Shaping a nanobody against peptide deformylase

A loop tryptophan offers its broad ring to the nanobody at this site on our target, peptide deformylase from a Chloroflexota bacterium. Every structure and outcome here is computed, and none has been confirmed by experiment.

The target: MTVHRIHPIDHPMLRRKASRIGRVTPDIRVFVEDMVETMVANHGVGLAAPQIGRPWRVIVLDADGESVAIINPEIVRQAGSVTAEEGCLSFPNWFGPVTRYQTVTVKGSNADGKEVRYRLRDLAARVVQHEIDHLDGIIFIDRLTDPSLLRFVDPRSPEAERLHVS

The starting nanobody: QVQLQESGGGLVQAGGSLRLSCAASGSIAKIILAGWYRQAPGKEREFVAAINNNGDTYYADSVKGRFTISRDNAKNTVYLQMNSLKPEDTAVYYCAVFELKPGFSIYWGQGTQVTVSS

This is the structural model for those sequences.
Amino acid sequence: MTVHRIHPIDHPMLRRKASRIGRVTPDIRVFVEDMVETMVANHGVGLAAPQIGRPWRVIVLDADGESVAIINPEIVRQAGSVTAEEGCLSFPNWFGPVTRYQTVTVKGSNADGKEVRYRLRDLAARVVQHEIDHLDGIIFIDRLTDPSLLRFVDPRSPEAERLHVS
Amino acid sequence: QVQLQESGGGLVQAGGSLRLSCAASGSIAKIILAGWYRQAPGKEREFVAAINNNGDTYYADSVKGRFTISRDNAKNTVYLQMNSLKPEDTAVYYCAVFELKPGFSIYWGQGTQVTVSS
Repeated sequence: MTVHRIHPIDHPMLRRKASRIGRVTPDIRVFVEDMVETMVANHGVGLAAPQIGRPWRVIVLDADGESVAIINPEIVRQAGSVTAEEGCLSFPNWFGPVTRYQTVTVKGSNADGKEVRYRLRDLAARVVQHEIDHLDGIIFIDRLTDPSLLRFVDPRSPEAERLHVS
Repeated sequence: QVQLQESGGGLVQAGGSLRLSCAASGSIAKIILAGWYRQAPGKEREFVAAINNNGDTYYADSVKGRFTISRDNAKNTVYLQMNSLKPEDTAVYYCAVFELKPGFSIYWGQGTQVTVSS
């Protein structure tokens, strides 16, 4: 029910390794709801818990208009390679090319504490890799193919409408 | 450790000009992007302008055509020429330097006050 302030990209929380969740408590479920609300309010396609101040291994992503939460996410298979523009809600309007696996299989738990396993491709695969990096203190800028290609994109421009922000 | 020294702020009448400088010193690996942000009282820090090591420049909509960013790589210094200043430009201006190392780092200056009187 609460939209949280998103930490800027240089906030120390984004350089910490996040902690695993042992048991999915009611407090964690509420926080997952808050993460989804925060992602949606900011028009993002992904969000990691450290971005809103919790050093927990929790991510959310938008999968074709449906919000998905993954607790203790772990990539267990990957294939292919795609280079595309990435941006981050913690660094508004800056984008650069990042190479990711085209497909991944991710396991973890959902907000009800049940084990889940997702096979993701293309945008969803990119987003989940981006969000898992946040849990390990890695930001997309660390993975740029060429750091000089980091560029500002005017939020009112047509190009901004075609870009996805995690 | 990178240290940033801003200079050139001050009080100016609307329509006037100022030139800000930001000199980087200390243990500098490689600056890949440098720029300016500003913060007015009671507002969030906002982007103003940036320049990368290819010489590409970027500007916030509110300053396009009035502000020009440039750099002198030999001096590790970035400049912001601010023309046609408006009272709305009143803020503390912060230099930001983006450094590539093992990991990515942003360094901030302490800020320089720009006050534009009407």

Numbering runs sequentially along each chain, with no antibody scheme. At the outset, binder L33, F47, A50 and Y58 gather around that tryptophan, target W94, while CDR3 reaches target F91, I139, I141 and P147. Each round edits the current lead, the best design so far.

Problem: Does F104R, in CDR3, leave binding intact?

Solution: No, it impairs predicted binding. The phenylalanine rests against target I139 and I141, with its backbone hydrogen-bonded to target R15 and D142. Arginine finds no lasting contact, probably because its charge suits the isoleucines poorly. Binder F98 picks up target I141, but we keep the starting design.

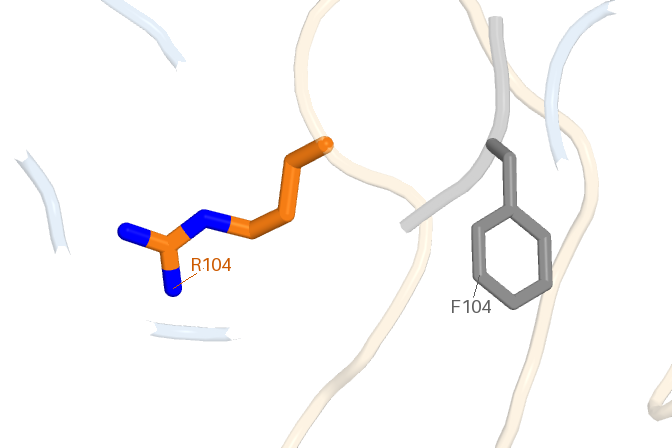
F104R, with the old side chain gray and the new orange; target residues, blue in other close-ups, are too distant to be drawn. Dashes in these pictures mark polar contacts in a single prediction; the text counts only contacts that most of the models share.

Problem: Following A50S, in CDR2, how does the binder compare with the current lead?

Solution: It is predicted to bind far worse. Alanine's methyl touches target W94, whereas the serine variant cannot be placed reliably. A hydroxyl may be costly to bury beside that ring.

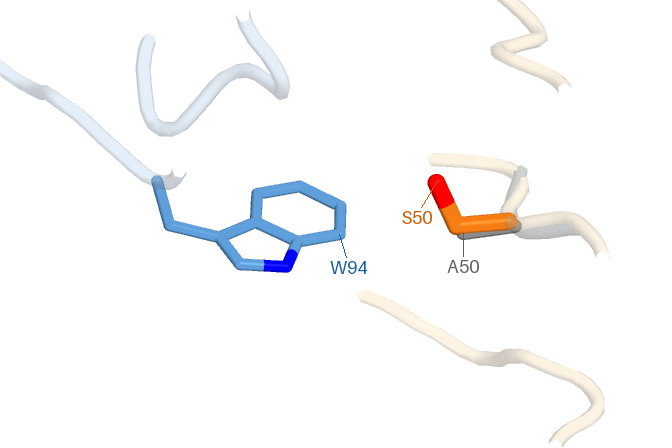
A50S beside target W94, with the variant laid onto the earlier pose.

Problem: Does P102K, in CDR3, bring stronger binding?

Solution: Yes, stronger binding is predicted, and we carry the edit forward. Neither proline nor lysine holds a target contact, but binder F98 now reaches target W94, and binder F104 adds target I9 and F91. Perhaps removing the rigid proline lets the loop seat its aromatic rings better.

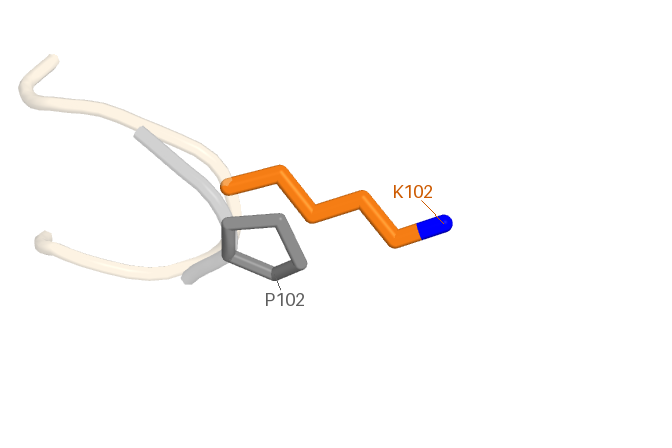
P102K, with no target residue near enough to draw.

Problem: Does binding survive A50L and Y58W, both in CDR2?

Solution: No, predicted binding suffers badly. In the lead, the alanine meets target W94 and the tyrosine lies against target R151 and F152; the variant yields no trustworthy arrangement. Both replacements are larger, so crowding is plausible, though we cannot assign it to either.

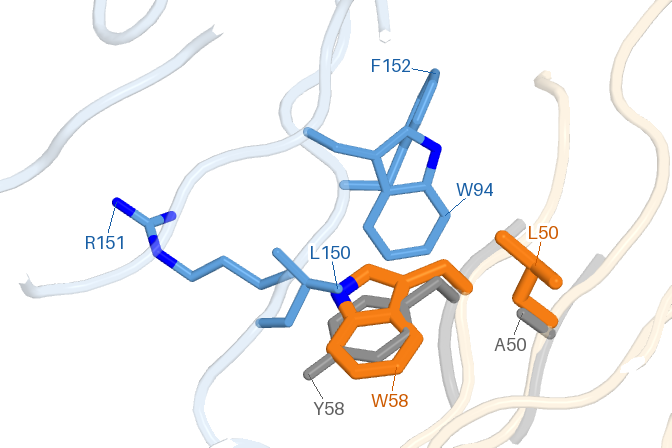
Y58W and A50L with target W94, L150, R151 and F152.

Problem: With L33F in CDR1 and F104P in CDR3, how does the binder compare with the current lead?

Solution: It binds far worse in the prediction. The leucine touches target W94, and the original phenylalanine meets target I9, F91, I139 and I141. After the edits, the binder's placement is uncertain. Proline removes a ring and constrains the backbone, while the larger residue at 33 might crowd the tryptophan; either could be responsible.

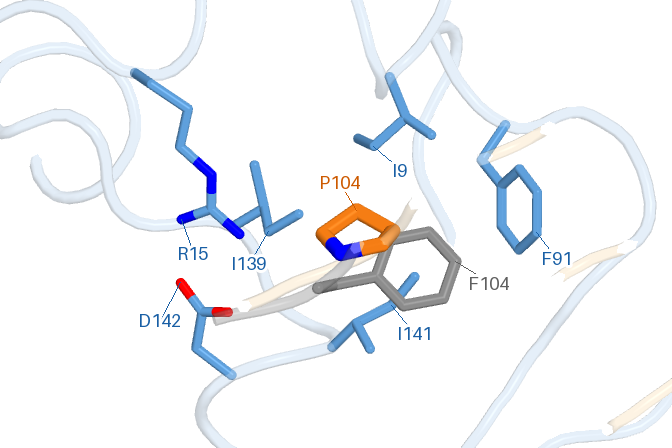
F104P with target I9, R15, F91, I139, I141 and D142.

Problem: Does I106H, in CDR3, strengthen binding?

Solution: No, modelled binding weakens sharply. Isoleucine leans on target D10. You might expect histidine to pair with that acid, but no dependable complex emerges, so the contacts cannot explain the loss.

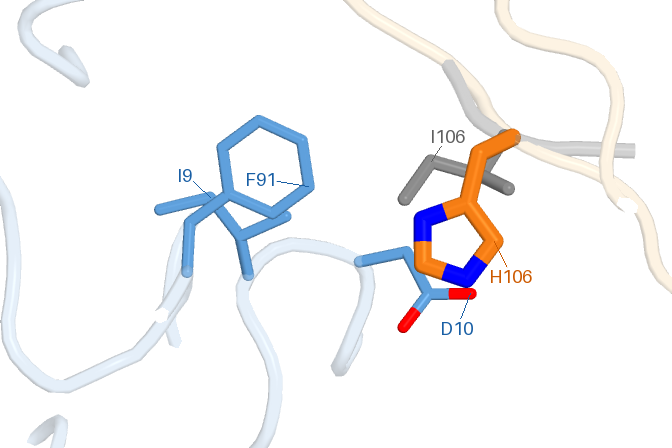
I106H near target I9, D10 and F91.

Problem: Do Y58Q in CDR2 and G103K in CDR3 leave binding intact?

Solution: Yes, and they improve predicted binding, so both enter the lead. Glutamine keeps the contact with target R151 and trades packing against target F152 for a hydrogen bond to its backbone. Where glycine only grazes target R15 and D142, lysine lies against R15 despite their like charges.

Elsewhere, binder I106 moves from target D10 to F91, binder A50 leaves target W94, and binder D61 loses its salt bridge to target R156. We cannot credit either edit alone.

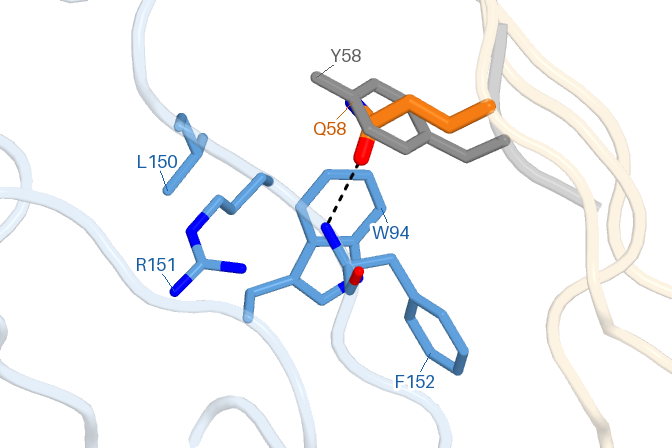
Y58Q with target W94, L150, R151 and F152.

Problem: Following L100K, in CDR3, where does the binder stand against the current lead?

Solution: It is expected to bind worse. Leucine sits against target P147; lysine meets target D142 instead, without a salt bridge, and binder I106 returns from target F91 to D10. The nonpolar contact with proline seems worth more than its replacement.

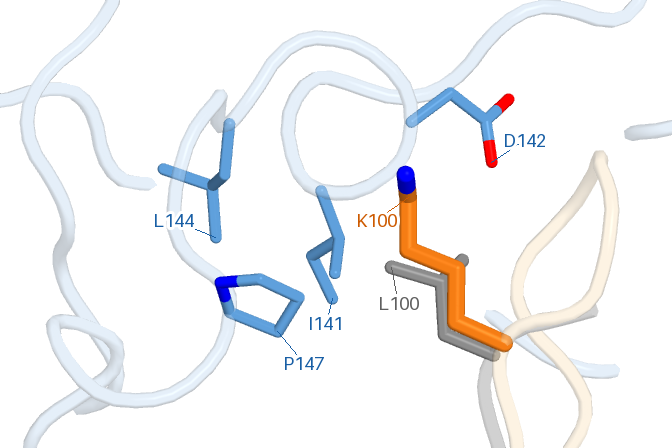
L100K with target I141, D142, L144 and P147.

Problem: Does F104K, in CDR3, give stronger binding than the current lead?

Solution: No, predicted binding falls steeply. The ring's contacts with target I9, F91, I139 and I141 vanish, lysine holds nothing steadily, and the binder shifts. Among other changes, binder F98 leaves target W94 and binder K103 leaves target R15. As with arginine, a charged side chain appears ill suited to this greasy patch.

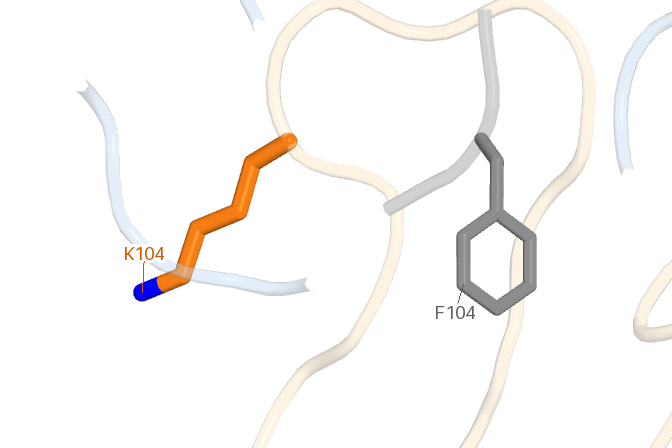
F104K, with the old binder laid onto the new pose and no target residue near enough to draw.

Problem: Is binding preserved with N52Y in CDR2 and F98V in CDR3?

Solution: No, computed binding is greatly impaired. Asparagine's hydrogen bond to the backbone of target S148 gives way to one from tyrosine to the backbone of target L150. Valine loses the ring's contacts with target F91 and W94, and binder Q58 parts from target R151. Lost aromatic packing is a likely cause, but the edits are not tested separately.

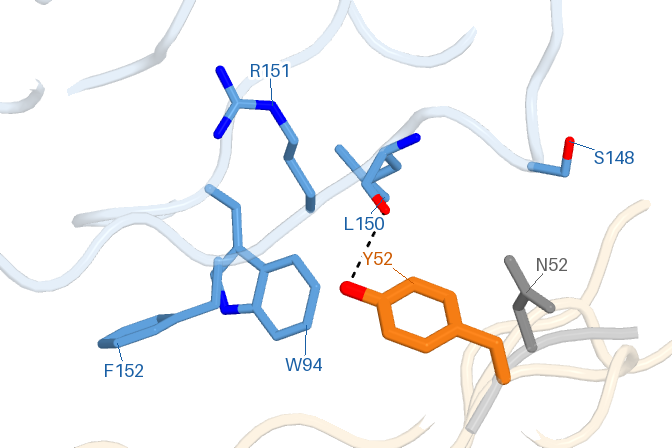
N52Y with target W94, S148, L150, R151 and F152.

Problem: After F104I, in CDR3, how does binding compare with the current lead?

Solution: It is predicted to be worse. Isoleucine touches target I141 and makes backbone hydrogen bonds to target R15 and D142, but misses target I9, F91 and I139. Neighbouring contacts rearrange too, with binder F98 losing target W94 and binder L100 losing target P147. Being hydrophobic is apparently insufficient without the ring's reach.

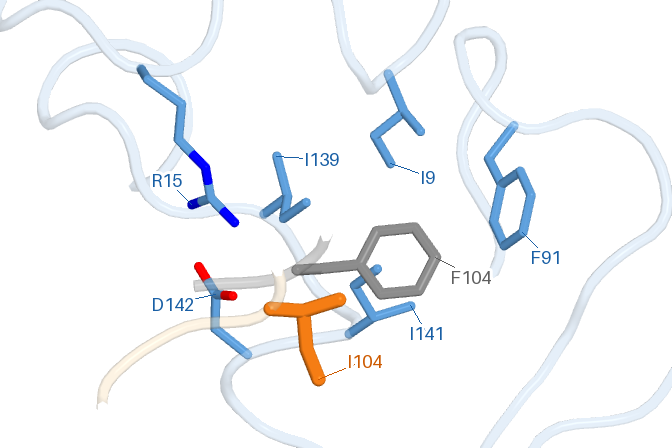
F104I with target I9, R15, F91, I139, I141 and D142.

Problem: Does Q58F, in CDR2, bring stronger binding?

Solution: Yes, modelled binding strengthens, and F58 joins the lead. Phenylalanine gives up the hydrogen bond to the backbone of target F152 and lies against both R151 and F152. A ring plausibly suits the arginine's long side chain and its aromatic neighbour. Binder E44 also gains a salt bridge to target R5 and binder K103 touches target D142, while binder I106 leaves target F91.

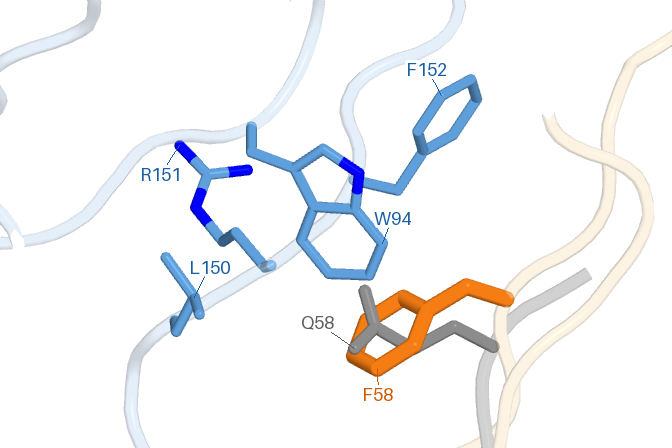
Q58F with target W94, L150, R151 and F152.

Problem: Do A34M in CDR1 and E99R in CDR3 leave binding intact?

Solution: Yes, and predicted binding improves, so we keep both. Neither position has a lasting target contact before or after, and binder K103 loses its touch on target D142. The contacts do not explain this gain; an effect within the nanobody is possible.

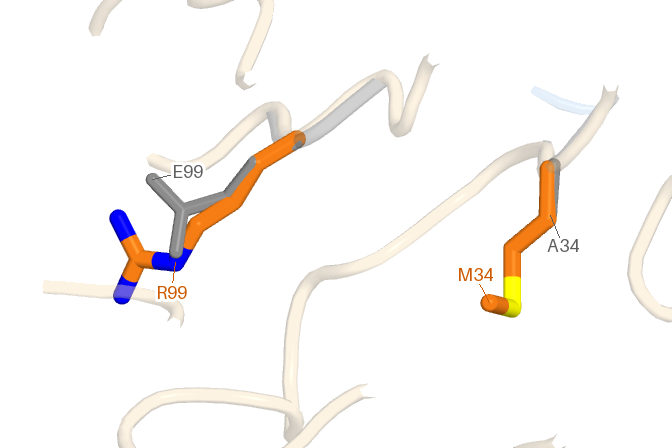
A34M and E99R, with no target residue close enough to show.

Problem: Following K103R, in CDR3, how does the binder compare with the current lead?

Solution: It is predicted to bind comparably, and lysine stays. Both side chains rest against target R15 and bring a positive charge near it, so the chemistry changes little.

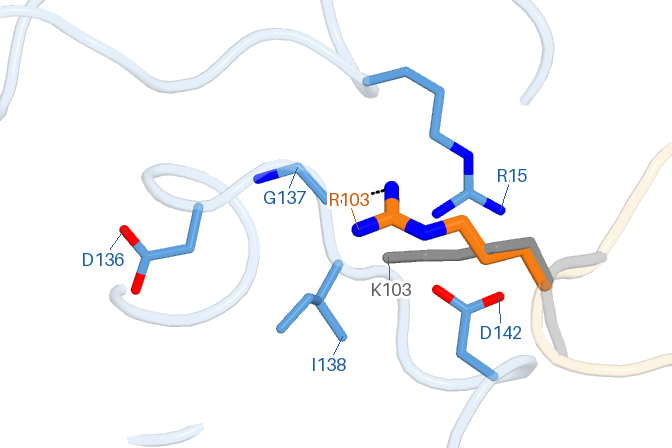
K103R with target R15, D136, G137, I138 and D142.

Problem: Do I32L in CDR1 and L100F in CDR3 strengthen binding?

Solution: No, computed binding weakens. Both positions still meet target P147, and the new ring adds target D142. The contacts offer no clear reason, though they remind us that touching more need not mean fitting better.

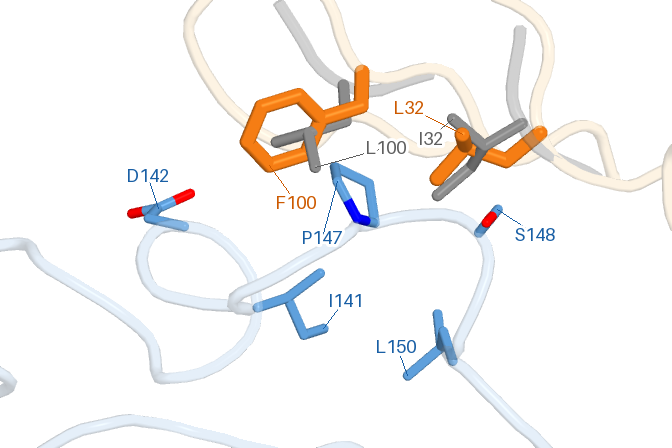
L100F and I32L with target I141, D142, P147, S148 and L150.

Problem: Does binding withstand I32D in CDR1 and F104L in CDR3?

Solution: No, it is severely impaired in the prediction. Aspartate loses isoleucine's contact with target P147. Leucine keeps target I139 and I141 and adds I9, but loses target F91 and the backbone bonds to R15 and D142. Binder F98 also leaves target W94 and L150, although binder A50 and F58 pick up the tryptophan. A charge beside proline and a missing ring could both contribute.

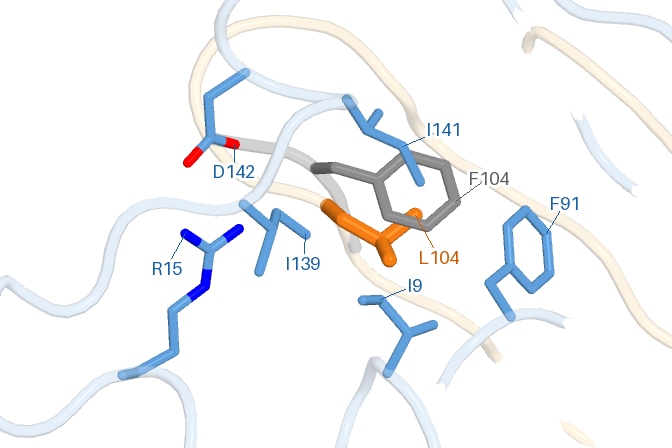
F104L with target I9, R15, F91, I139, I141 and D142.

The best design overall carries A34M, Y58F, E99R, P102K and G103K, and is predicted to bind far better than the start, with a confidently modelled interface.

Its sequence: QVQLQESGGGLVQAGGSLRLSCAASGSIAKIILMGWYRQAPGKEREFVAAINNNGDTFYADSVKGRFTISRDNAKNTVYLQMNSLKPEDTAVYYCAVFRLKKKFSIYWGQGTQVTVSS

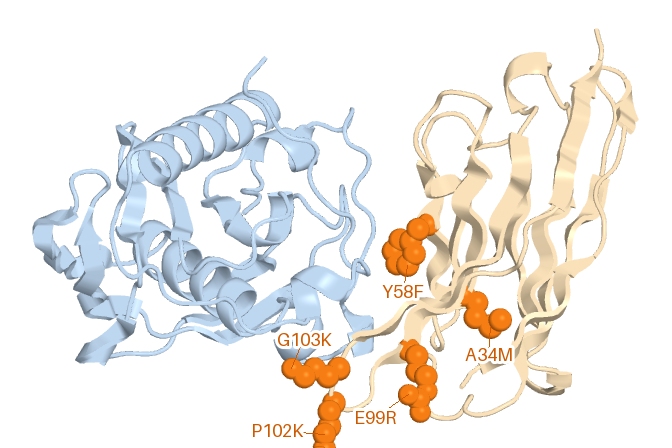
The final complex, with the target pale blue, the binder pale orange and side chains that differ from the start as orange spheres.

What, then, does this target want? The predictions favor phenylalanine at binder 104, covering target F91, I139 and I141 while its backbone bonds to R15 and D142. They favor phenylalanine over glutamine at binder 58, against target R151 and F152. Paired edits suggest, less firmly, keeping a ring at binder 98 for target F91 and W94. Binder L33, Y37 and F47 also surround that tryptophan, aliphatic I32 and L100 meet target P147, and binder E44, D61 and W108 supply polar links to target R5, R156 and D10 respectively.

The predictions also favor lysine over proline at binder 102 and accept lysine or arginine at 103. They disfavor positive charge at 100 or 104, isoleucine at 104, histidine at 106, and serine in place of the small, nonpolar alanine at 50.